# Tuning an antibody against holo-[acyl-carrier-protein] synthase

The surface this antibody covers is a patch of helices and an adjoining loop, with exposed hydrophobic side chains flanked by charged ones. It belongs to bacterial holo-[acyl-carrier-protein] synthase, and the binder is an Fv, a pair of heavy-chain and light-chain variable domains. All structures and binding outcomes here are computed predictions, not laboratory measurements.

Target sequence: MEVFGIGIDIVEIGRIEETLERHGERFLEKILTEAERAYCLSHKRPAVHVAARFAAKEAISKAFGTGIGKDLGWLDVEVIRHETGAPLVRLYGAGAVFARSVGIAEVKISISHARDYAVAHAMAMIR

Starting design: VH: QITLKESGPTLVKPTQTLTLTCTFSGFSKSLRLIDASWIRQPPGKALEWLASILMFNAKLYNPSLKSRLTVTKDTSKNQVVLTMTNMDPVDTATYYCARDKHMIFQYWGQGTLVTVSS VL: DIQMTQSPSSLSTSVGDRVTITCRASQDIEDDLAWYQQKPGKAPKLLIYDADKLQSGVASRFSGSGSGTDFTFTISSLQPEDVATYFCQQYYNSLATFGQGTKLEIK

This is the structural model for those sequences.
């Protein structure tokens, strides 16, 4: 397997908190799947987990070389959890179509956060 | 004064669908913005979390029971409703609703005993 | 699933004694642990959350400590009204699981 691309993104959790206060439901519906919203909202600081997913989707868009747009939308990416607790990526819609068209077989991510920041790294892999 | 009250049948037959209603009162916020959960306790046994319905209608289910559970809110009636399909005698338990804050169950209803028997 | 194991399963002691109950998680849950008191025929009552934070209106003789996998609940001086079953509960990663409980009695 070879690397198609890599991406990294860092997000201020405080900015996510502000956005949640102003436009919470609408913002979450725009960027997160139903399963992701339930996961994030069940935590004592939802903004931490929202920021992590925001960063992950931005990082994936950079690894794909597309940015967030018509080839890879916010809702085309779902961050899920492996039984071990590790974050995994599932692709849908236009994003899945794009990945197949360029031969991307796997997307790997890593997520970390501190009090004020969330960071995600993404690696798109080809056969 | 925040109160929660469970209502529904106390006896169901195996294979039937259980529907329980939790009525919330004394809240200053809309139920739409309040997290609610269902927890059960078989006689003499540990508590088991079933489902939660969170702010913005986000839903979580116990993975071992997910295919049998549906949780909904009716904000106009201040009610949260649990539906559990294909009831079995092992599902005999006291069913509680709770108001939670991020899966910490601060306020509990009195509970309702549901017996599953032919 | 994160399993919660309590010890002991039952405990009989005297008024005024110090009571210690432990709870072990099958994986690291940080401080995402709560303790509940349940009297016969009643719903659980939240005592401690985030491992060591006392819920509003709960007596100061109750306390909690620990992080990661090992947690301790303490009653500094047992009172007659503390006869109950005590449960730990984890809420790490959007799931809730409860310990099997510790039944506390007075001699």
């Amino acid at each position: 397997m070879e690397v198609f691309g890599i991406g990294i993104d860092i997000v201020e959790i405080g900015r996510i908190e502000e956005t949640l206060e102003r436009h919470g439901e609408r913002f979450l519906e725009k960027i997160l799947t139903e399963a992701e919203r339930a996961y994030c909202l069940s935590h004592k600081r939802p903004a931490v987990h929202v920021a992590a997913r925001f960063a992950a989707k931005e990082a994936i868009s950079k690894a794909f070389g597309t940015g967030i747009g018509k080839d890879l939308g916010w809702l085309d990416v779902e961050v899920i959890r492996h039984e071990t607790g590790a974050p995994l990526v599932r692709l849908y819609g236009a994003g899945a179509v794009f990945a197949r068209s360029v031969g991307i077989a796997e997307v790997k991510i890593s997520i970390s956060h501190a009090r004020d920041y969330a960071v995600a790294h993404a690696m798109a892999m080809i056969r | 004064q925040i109160t929660l009250k469970e209502s529904g049948p106390t006896l169901v037959k195996p294979t039937q669908t259980l529907t329980l209603t939790c009525t919330f009162s004394g809240f200053s916020k809309s139920l739409r913005l309040i997290d609610a959960s269902w927890i059960r306790q078989p006689p003499g046994k540990a508590l088991e979390w079933l489902a939660s319905i969170l702010m913005f209608n986000a839903k979580l289910y116990n993975p071992s029971l997910k295919s049998r559970l549906t949780v909904t809110k009716d904000t106009s009636k201040n009610q949260v409703v649990l539906t559990m399909t294909n009831m079995d005698p092992v599902d005999t338990a006291t069913y509680y609703c709770a108001r939670d804050k991020h899966m910490i169950f601060q306020y509990w209803g009195q509970g309702t005993l549901v017996t599953v028997s032919s | 699933d994160i399993q919660m194991t309590q010890s002991p399963s039952s405990l009989s002691t005297s008024v005024g004694d110090r009571v210690t109950i432990t709870c072990r998680a099958s994986q690291d849950i940080e401080d995402d642990l709560a303790w509940y008191q349940q009297k016969p025929g009643k719903a659980p009552k939240l005592l401690i959350y985030d491992a060591d934070k006392l819920q509003s209106g709960v007596a100061s003789r109750f306390s909690g400590s620990g992080s990661g996998t090992d947690f301790t609940f303490t009653i500094s001086s047992l009172q007659p009204e503390d006869v109950a079953t005590y449960f730990c509960q984890q809420y790490y990663n959007s799931l809730a699981t409860f310990g099997q409980g510790t039944k506390l009695e007075i001699k």

Numbering runs sequentially along each chain, without an antibody numbering scheme.

In the starting model, heavy-chain L54, M55, A58 and L60, all in CDR-H2, cover the helix bearing target A38, L41 and S42. Heavy-chain F56 rests on target G24, E25 and L28, while heavy-chain H102 lies along target H43 and K44. Light-chain D31, D32 and D50 form salt bridges with that same lysine.

Each candidate is built from, and compared with, the template: the best design so far.

## 1. Heavy-chain R32L + light-chain D31G + N93I

Is this candidate predicted to bind better than the template? No, it is a far poorer binder, and the template stays.

In the template, heavy-chain R32 pairs with target E25, light-chain D31 pairs with target K44, and light-chain N93 hydrogen-bonds to target Y39. None of the replacements can make those side-chain bonds, and the candidate has no reliable placement. Lost polar pairing is a plausible cause, though no single mutation can be blamed.

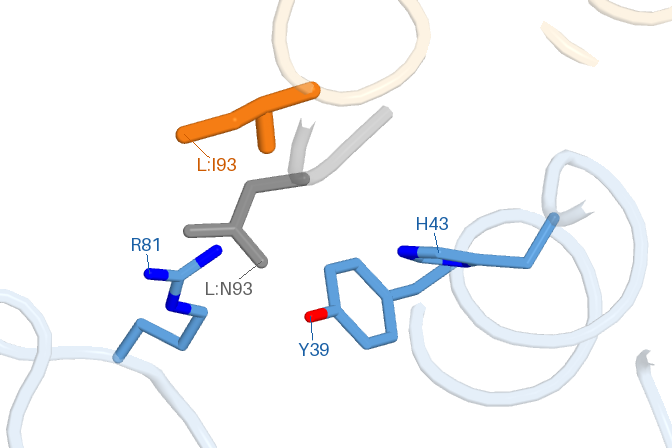
Light-chain N93I beside target Y39, H43 and R81, with the old side chain gray, the new one orange and target residues blue. Here and below, any dashes link polar atoms that lie close in one sampled model; some don't hold up in repeat predictions, and the text doesn't count them.

## 2. Heavy-chain A58P + light-chain S94G

Which way does predicted binding move? Upward, and this candidate becomes the template.

Heavy-chain A58 touches only target A38, whereas the proline ring also reaches R37 and L41. Light-chain S94 hydrogen-bonds to target S42 and the backbone of Y39; glycine gives up these bonds and merely grazes S42 and H43. Broader packing or a more accommodating light-chain loop could explain the gain.

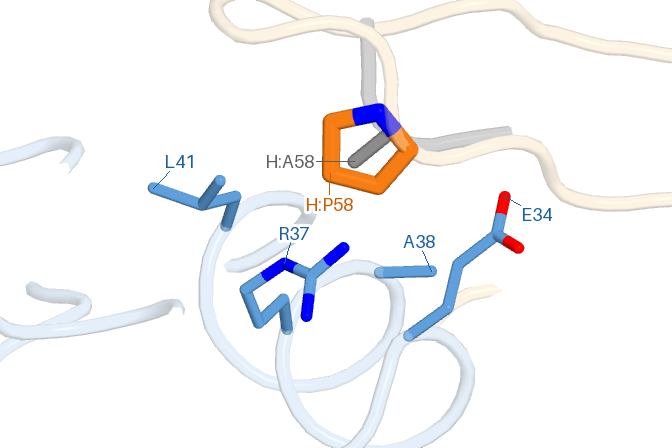
Heavy-chain A58P beside target E34, R37, A38 and L41.

## 3. Heavy-chain L31F + D100T + light-chain A96V

How do these mutations alter recognition of the target? Predicted recognition improves, and all three carry forward.

None of these positions holds a steady contact with the target, before or after. Elsewhere, light-chain N93 now nestles against target Y39. The mutations may adjust how the loops sit, but their own contacts do not explain the gain.

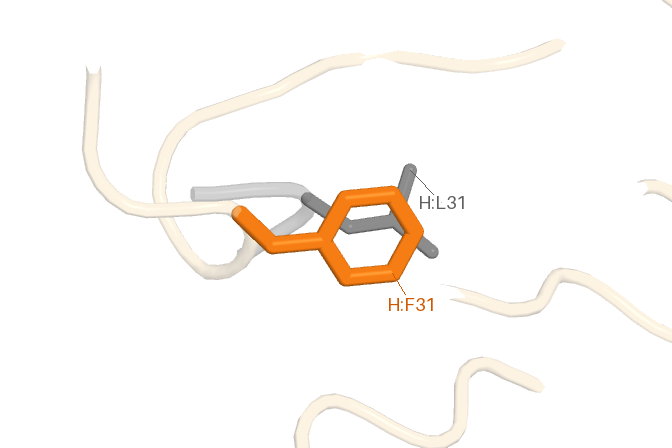
Heavy-chain L31F, with no target residue near enough to draw.

## 4. Heavy-chain M55K + P58A

Does this pair make the binder less effective? No, it is predicted to be about equally effective, so the template stays.

Heavy-chain K55 lies against target L41 as methionine does, presumably through its hydrocarbon stem, while heavy-chain A58 retains only target A38. Heavy-chain L54 loses target A38, and heavy-chain K59 loses a salt bridge to target E34. New packing of heavy-chain F56 on target L41, and of light-chain D50 on target K44, may compensate.

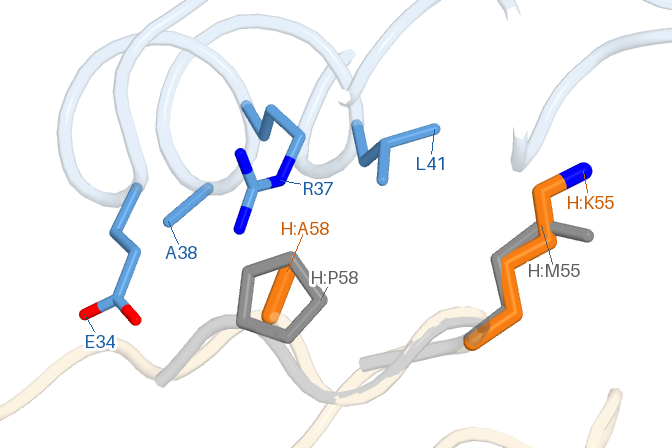
Heavy-chain M55K + P58A beside target E34, R37, A38 and L41.

## 5. Heavy-chain M55W + light-chain D31W

Do these tryptophans make a better or a worse binder? A far worse one in the prediction, and neither is kept.

The antibody adopts a different pose. Heavy-chain position 55 leaves target L41 for L20, G24 and E25, while light-chain position 31 trades its salt bridge with target K44 for contact with R115. The original arrangement may be unable to absorb the bulky rings or the lost charge.

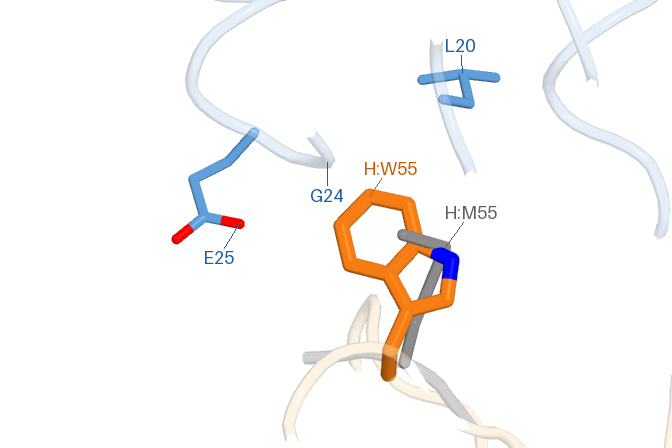
Heavy-chain M55W near target L20, G24 and E25, with the old binder laid onto the new pose.

## 6. Heavy-chain M55Q + H102D + light-chain D32E

Does this version bind better than the template? No, it is predicted to be a poorer binder and is set aside.

Heavy-chain Q55 keeps contact with target L41. Heavy-chain D102 still meets target K44 but loses the histidine's contact with H43. Light-chain E32 keeps its negative charge, yet only brushes target K44 where aspartate forms a salt bridge. A poorer fit around this target loop may be responsible.

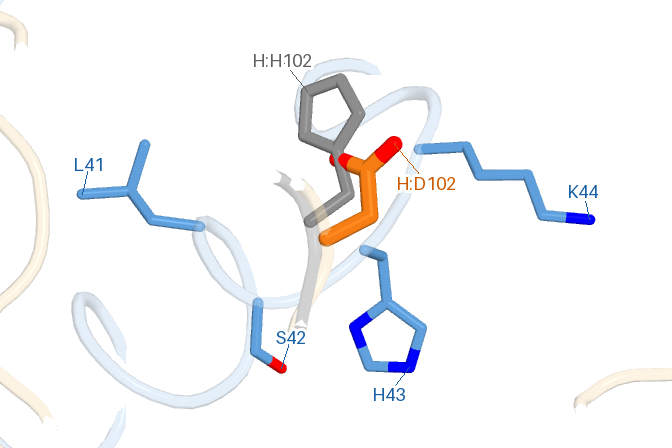
Heavy-chain H102D beside target L41, S42, H43 and K44.

## 7. Light-chain N93D + G94Q

In which direction does computed binding move? Downward, leaving the template unchanged.

Light-chain position 93 exchanges its hydrogen bond and packing with target Y39 for a salt bridge to R81. Light-chain Q94 now leans on target Y39, and heavy-chain K59 gains a backbone hydrogen bond to target E34. These new contacts apparently do not repay the loss of asparagine's fit or glycine's compactness.

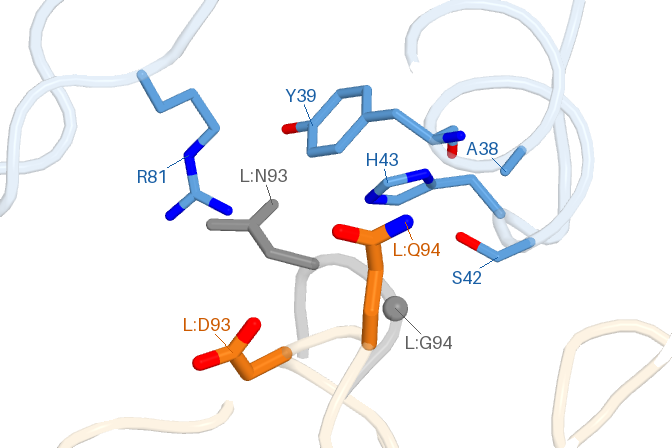
Light-chain N93D + G94Q beside target A38, Y39, S42, H43 and R81.

## 8. Heavy-chain L60G + light-chain N93D

What happens to modelled recognition? It worsens sharply, and the template stands.

Glycine removes the heavy-chain leucine that covers target A38, while the light chain again loses the asparagine that bonds to target Y39. No dependable pose emerges. The drop exceeds that of candidate 7, which shares light-chain N93D, suggesting that the leucine matters, although the comparison does not isolate it.

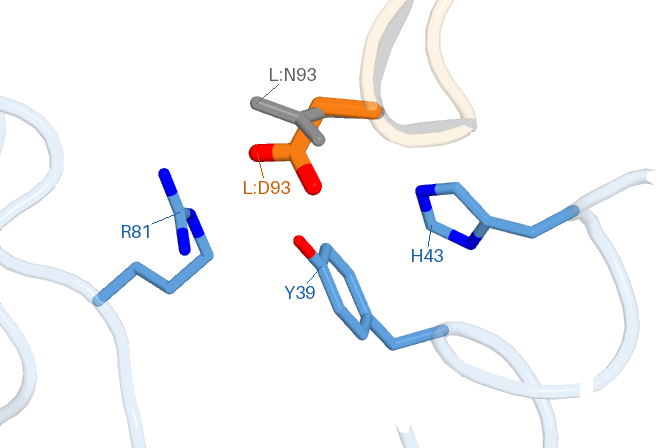
Light-chain N93D near target Y39, H43 and R81, with the candidate laid onto the template's pose.

## 9. Light-chain D31A + D50R

Is the binder less effective with this pair? Yes, far less by prediction, and both mutations are dropped.

Both light-chain aspartates pair with target K44 in the template. Alanine removes one negative charge and arginine reverses the other, which probably makes the site unwelcoming to lysine. The candidate cannot be placed with confidence, so its contacts are unknown.

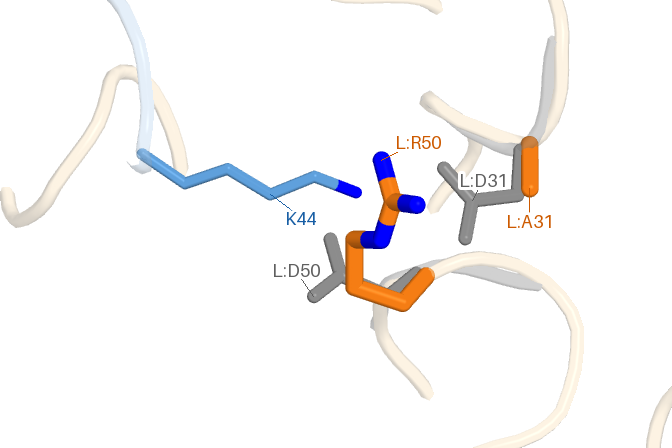
Light-chain D31A + D50R near target K44, with the candidate laid onto the template's pose.

## 10. Heavy-chain L54V + P58A + light-chain D32Y

Is the result a better or a worse binder? It is predicted to be far worse and is discarded.

Heavy-chain L54 spans target A38, L41 and S42, and the shorter valine may fall short. Tyrosine puts a large ring where light-chain D32 meets target K44. The pose is uncertain, but these two mutations are likelier causes than heavy-chain P58A, which candidate 4 tolerates.

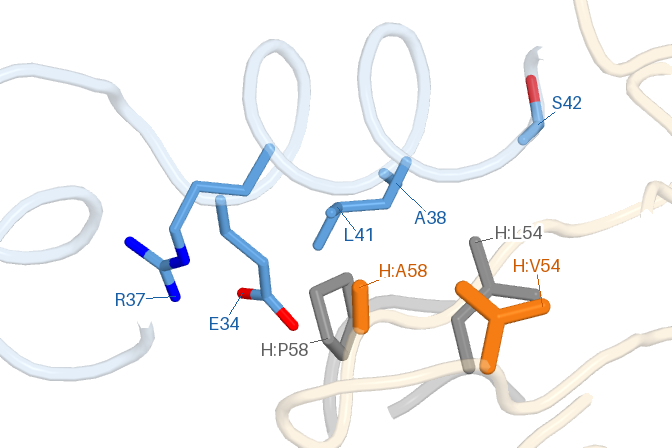
Heavy-chain L54V + P58A beside target E34, R37, A38, L41 and S42.

## 11. Heavy-chain R32Y + L54W + light-chain D32Y

How do these aromatic residues affect recognition? Predicted recognition worsens greatly, so the template remains.

The tyrosines replace salt-bridge partners of target E25 and K44, and tryptophan replaces the leucine lying against target A38, L41 and S42. No convincing complex forms in the model. Crowding is a reasonable guess, perhaps compounded by lost pairing with target E25.

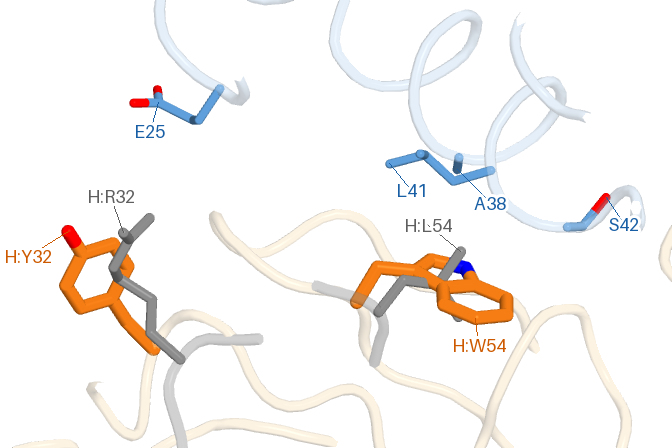
Heavy-chain R32Y + L54W beside target E25, A38, L41 and S42.

## 12. Heavy-chain L60Y + M103Q

Is this candidate expected to outperform the template? No, it is a much poorer binder and is not kept.

In the template, heavy-chain L60 rests on target A38 and heavy-chain M103 on target S42. Both replacements are more polar, and tyrosine is also bulkier. They may spoil close packing along the helix, though there is no trustworthy pose to confirm it.

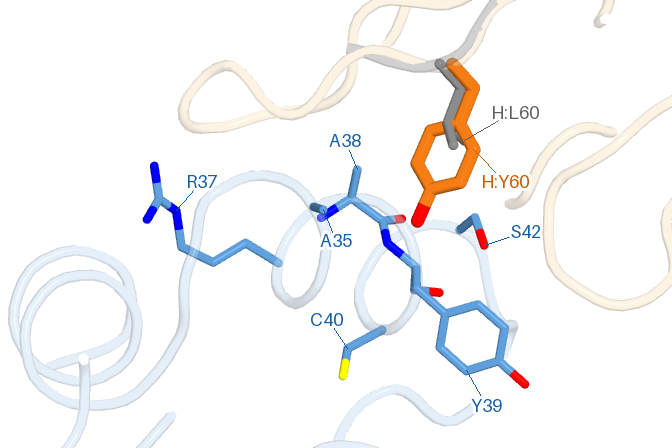
Heavy-chain L60Y near target A35, R37, A38, Y39 and S42, with the candidate laid onto the template's pose.

## 13. Heavy-chain P58Y + K59H + light-chain D32Y

Where does predicted binding go with these mutations? Steeply downward, and the template holds.

The heavy chain loses the proline against target R37, A38 and L41 and the lysine paired with target E34. The light chain again has tyrosine in place of a partner of target K44. The binding position is unresolved; the added rings may be too large for these sites.

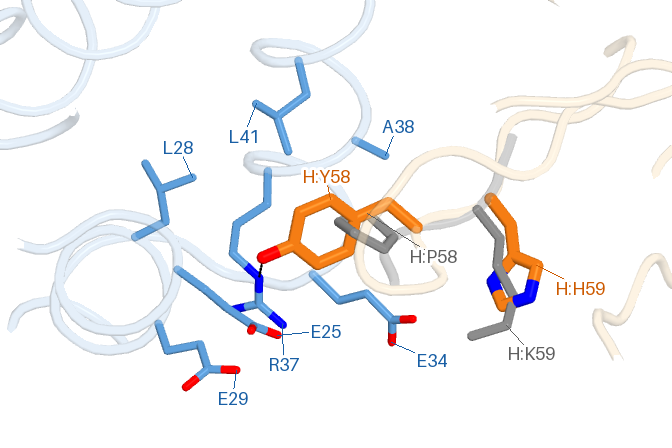
Heavy-chain P58Y + K59H with target residues including E34, R37, A38 and L41.

## 14. Heavy-chain L54F + K59S

Does this pair reduce the binder's effectiveness? Yes, the predicted loss is large, and neither mutation carries forward.

Serine cannot reproduce the salt bridge to target E34, and phenylalanine changes the shape presented to target A38, L41 and S42. The model settles on no clear pose. Since candidate 4 loses that salt bridge without an overall cost, suspicion falls more on heavy-chain L54F.

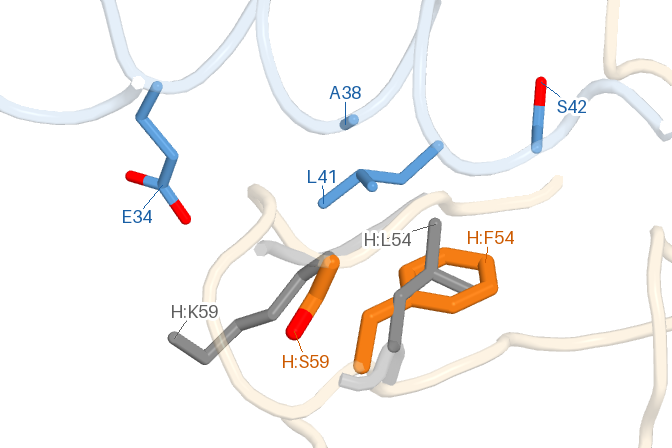
Heavy-chain L54F + K59S near target E34, A38, L41 and S42, with the candidate laid onto the template's pose.

## 15. Heavy-chain H102Y + M103L

Do these CDR-H3 mutations give a better or a worse binder? A far worse one, as computed, so the template stays.

Heavy-chain H102 fits against target H43 and K44, with heavy-chain M103 against target S42. The mutations preserve a ring and a hydrophobic side chain, yet the candidate has no reliable docking position. This part of the target may demand a particular shape as well as suitable chemistry.

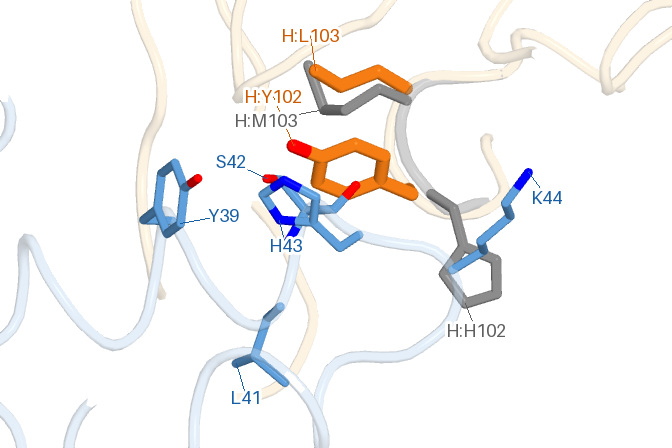
Heavy-chain H102Y + M103L near target Y39, L41, S42, H43 and K44, with the candidate laid onto the template's pose.

## 16. Heavy-chain M55R + light-chain D32N

Is this version predicted to bind better than the template? Yes, it is the better binder and becomes the template.

Heavy-chain R55 only skims target L41 and P46, where methionine sits against L41. Light-chain N32 gives up the salt bridge to target K44 and has no steady contact, while light-chain D31 and D50 keep theirs. The contacts do not explain the gain, though a neutral residue of similar size might ease repulsion among the clustered aspartates.

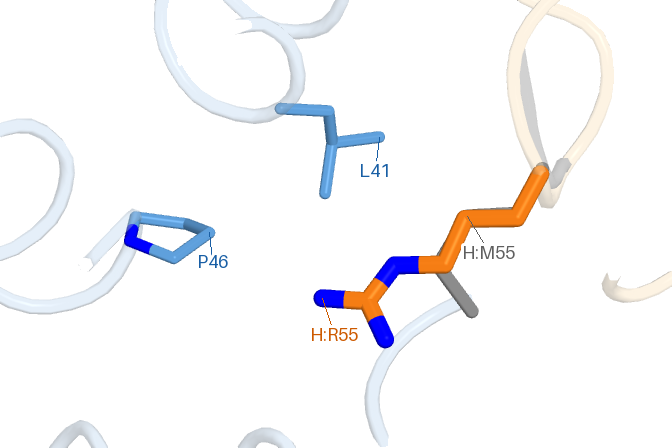
Heavy-chain M55R beside target L41 and P46.

## The best design

Candidate 16 is the best overall, carrying heavy-chain L31F + M55R + A58P + D100T and light-chain D32N + S94G + A96V. It is predicted to bind far better than the starting design, with moderate confidence in the modelled interface.

Final design: VH: QITLKESGPTLVKPTQTLTLTCTFSGFSKSFRLIDASWIRQPPGKALEWLASILRFNPKLYNPSLKSRLTVTKDTSKNQVVLTMTNMDPVDTATYYCARTKHMIFQYWGQGTLVTVSS VL: DIQMTQSPSSLSTSVGDRVTITCRASQDIEDNLAWYQQKPGKAPKLLIYDADKLQSGVASRFSGSGSGTDFTFTISSLQPEDVATYFCQQYYNGLVTFGQGTKLEIK

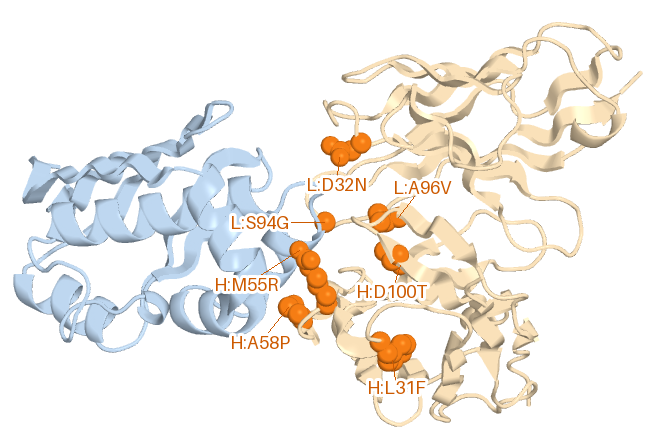
The whole final complex, with the target pale blue, the binder pale orange and side chains that differ from the start as orange spheres.

## What this target wants from a binder

Every mutation here comes with others, so preferences at single positions are inferences.

On the target helix bearing A38, L41 and S42, the predictions favor moderately sized hydrophobic side chains: heavy-chain L54, L60 and M103, with proline or possibly alanine at heavy-chain position 58. Heavy-chain F56, never varied, covers target G24, E25 and L28.

Around that core, they favor specific polar partners: heavy-chain R32 for target E25, heavy-chain H102 for target H43 and K44, light-chain N93 for target Y39, and acidic light-chain D31 and D50 for target K44. Light-chain position 32 can be neutral but seems best kept compact, and glycine suits light-chain position 94. Heavy-chain position 55 accepts a long, positively charged side chain.

The predictions disfavor adding large aromatic rings at contact positions, shortening the heavy-chain leucines on the helix, and removing or reversing the charges at light-chain positions 31 and 50.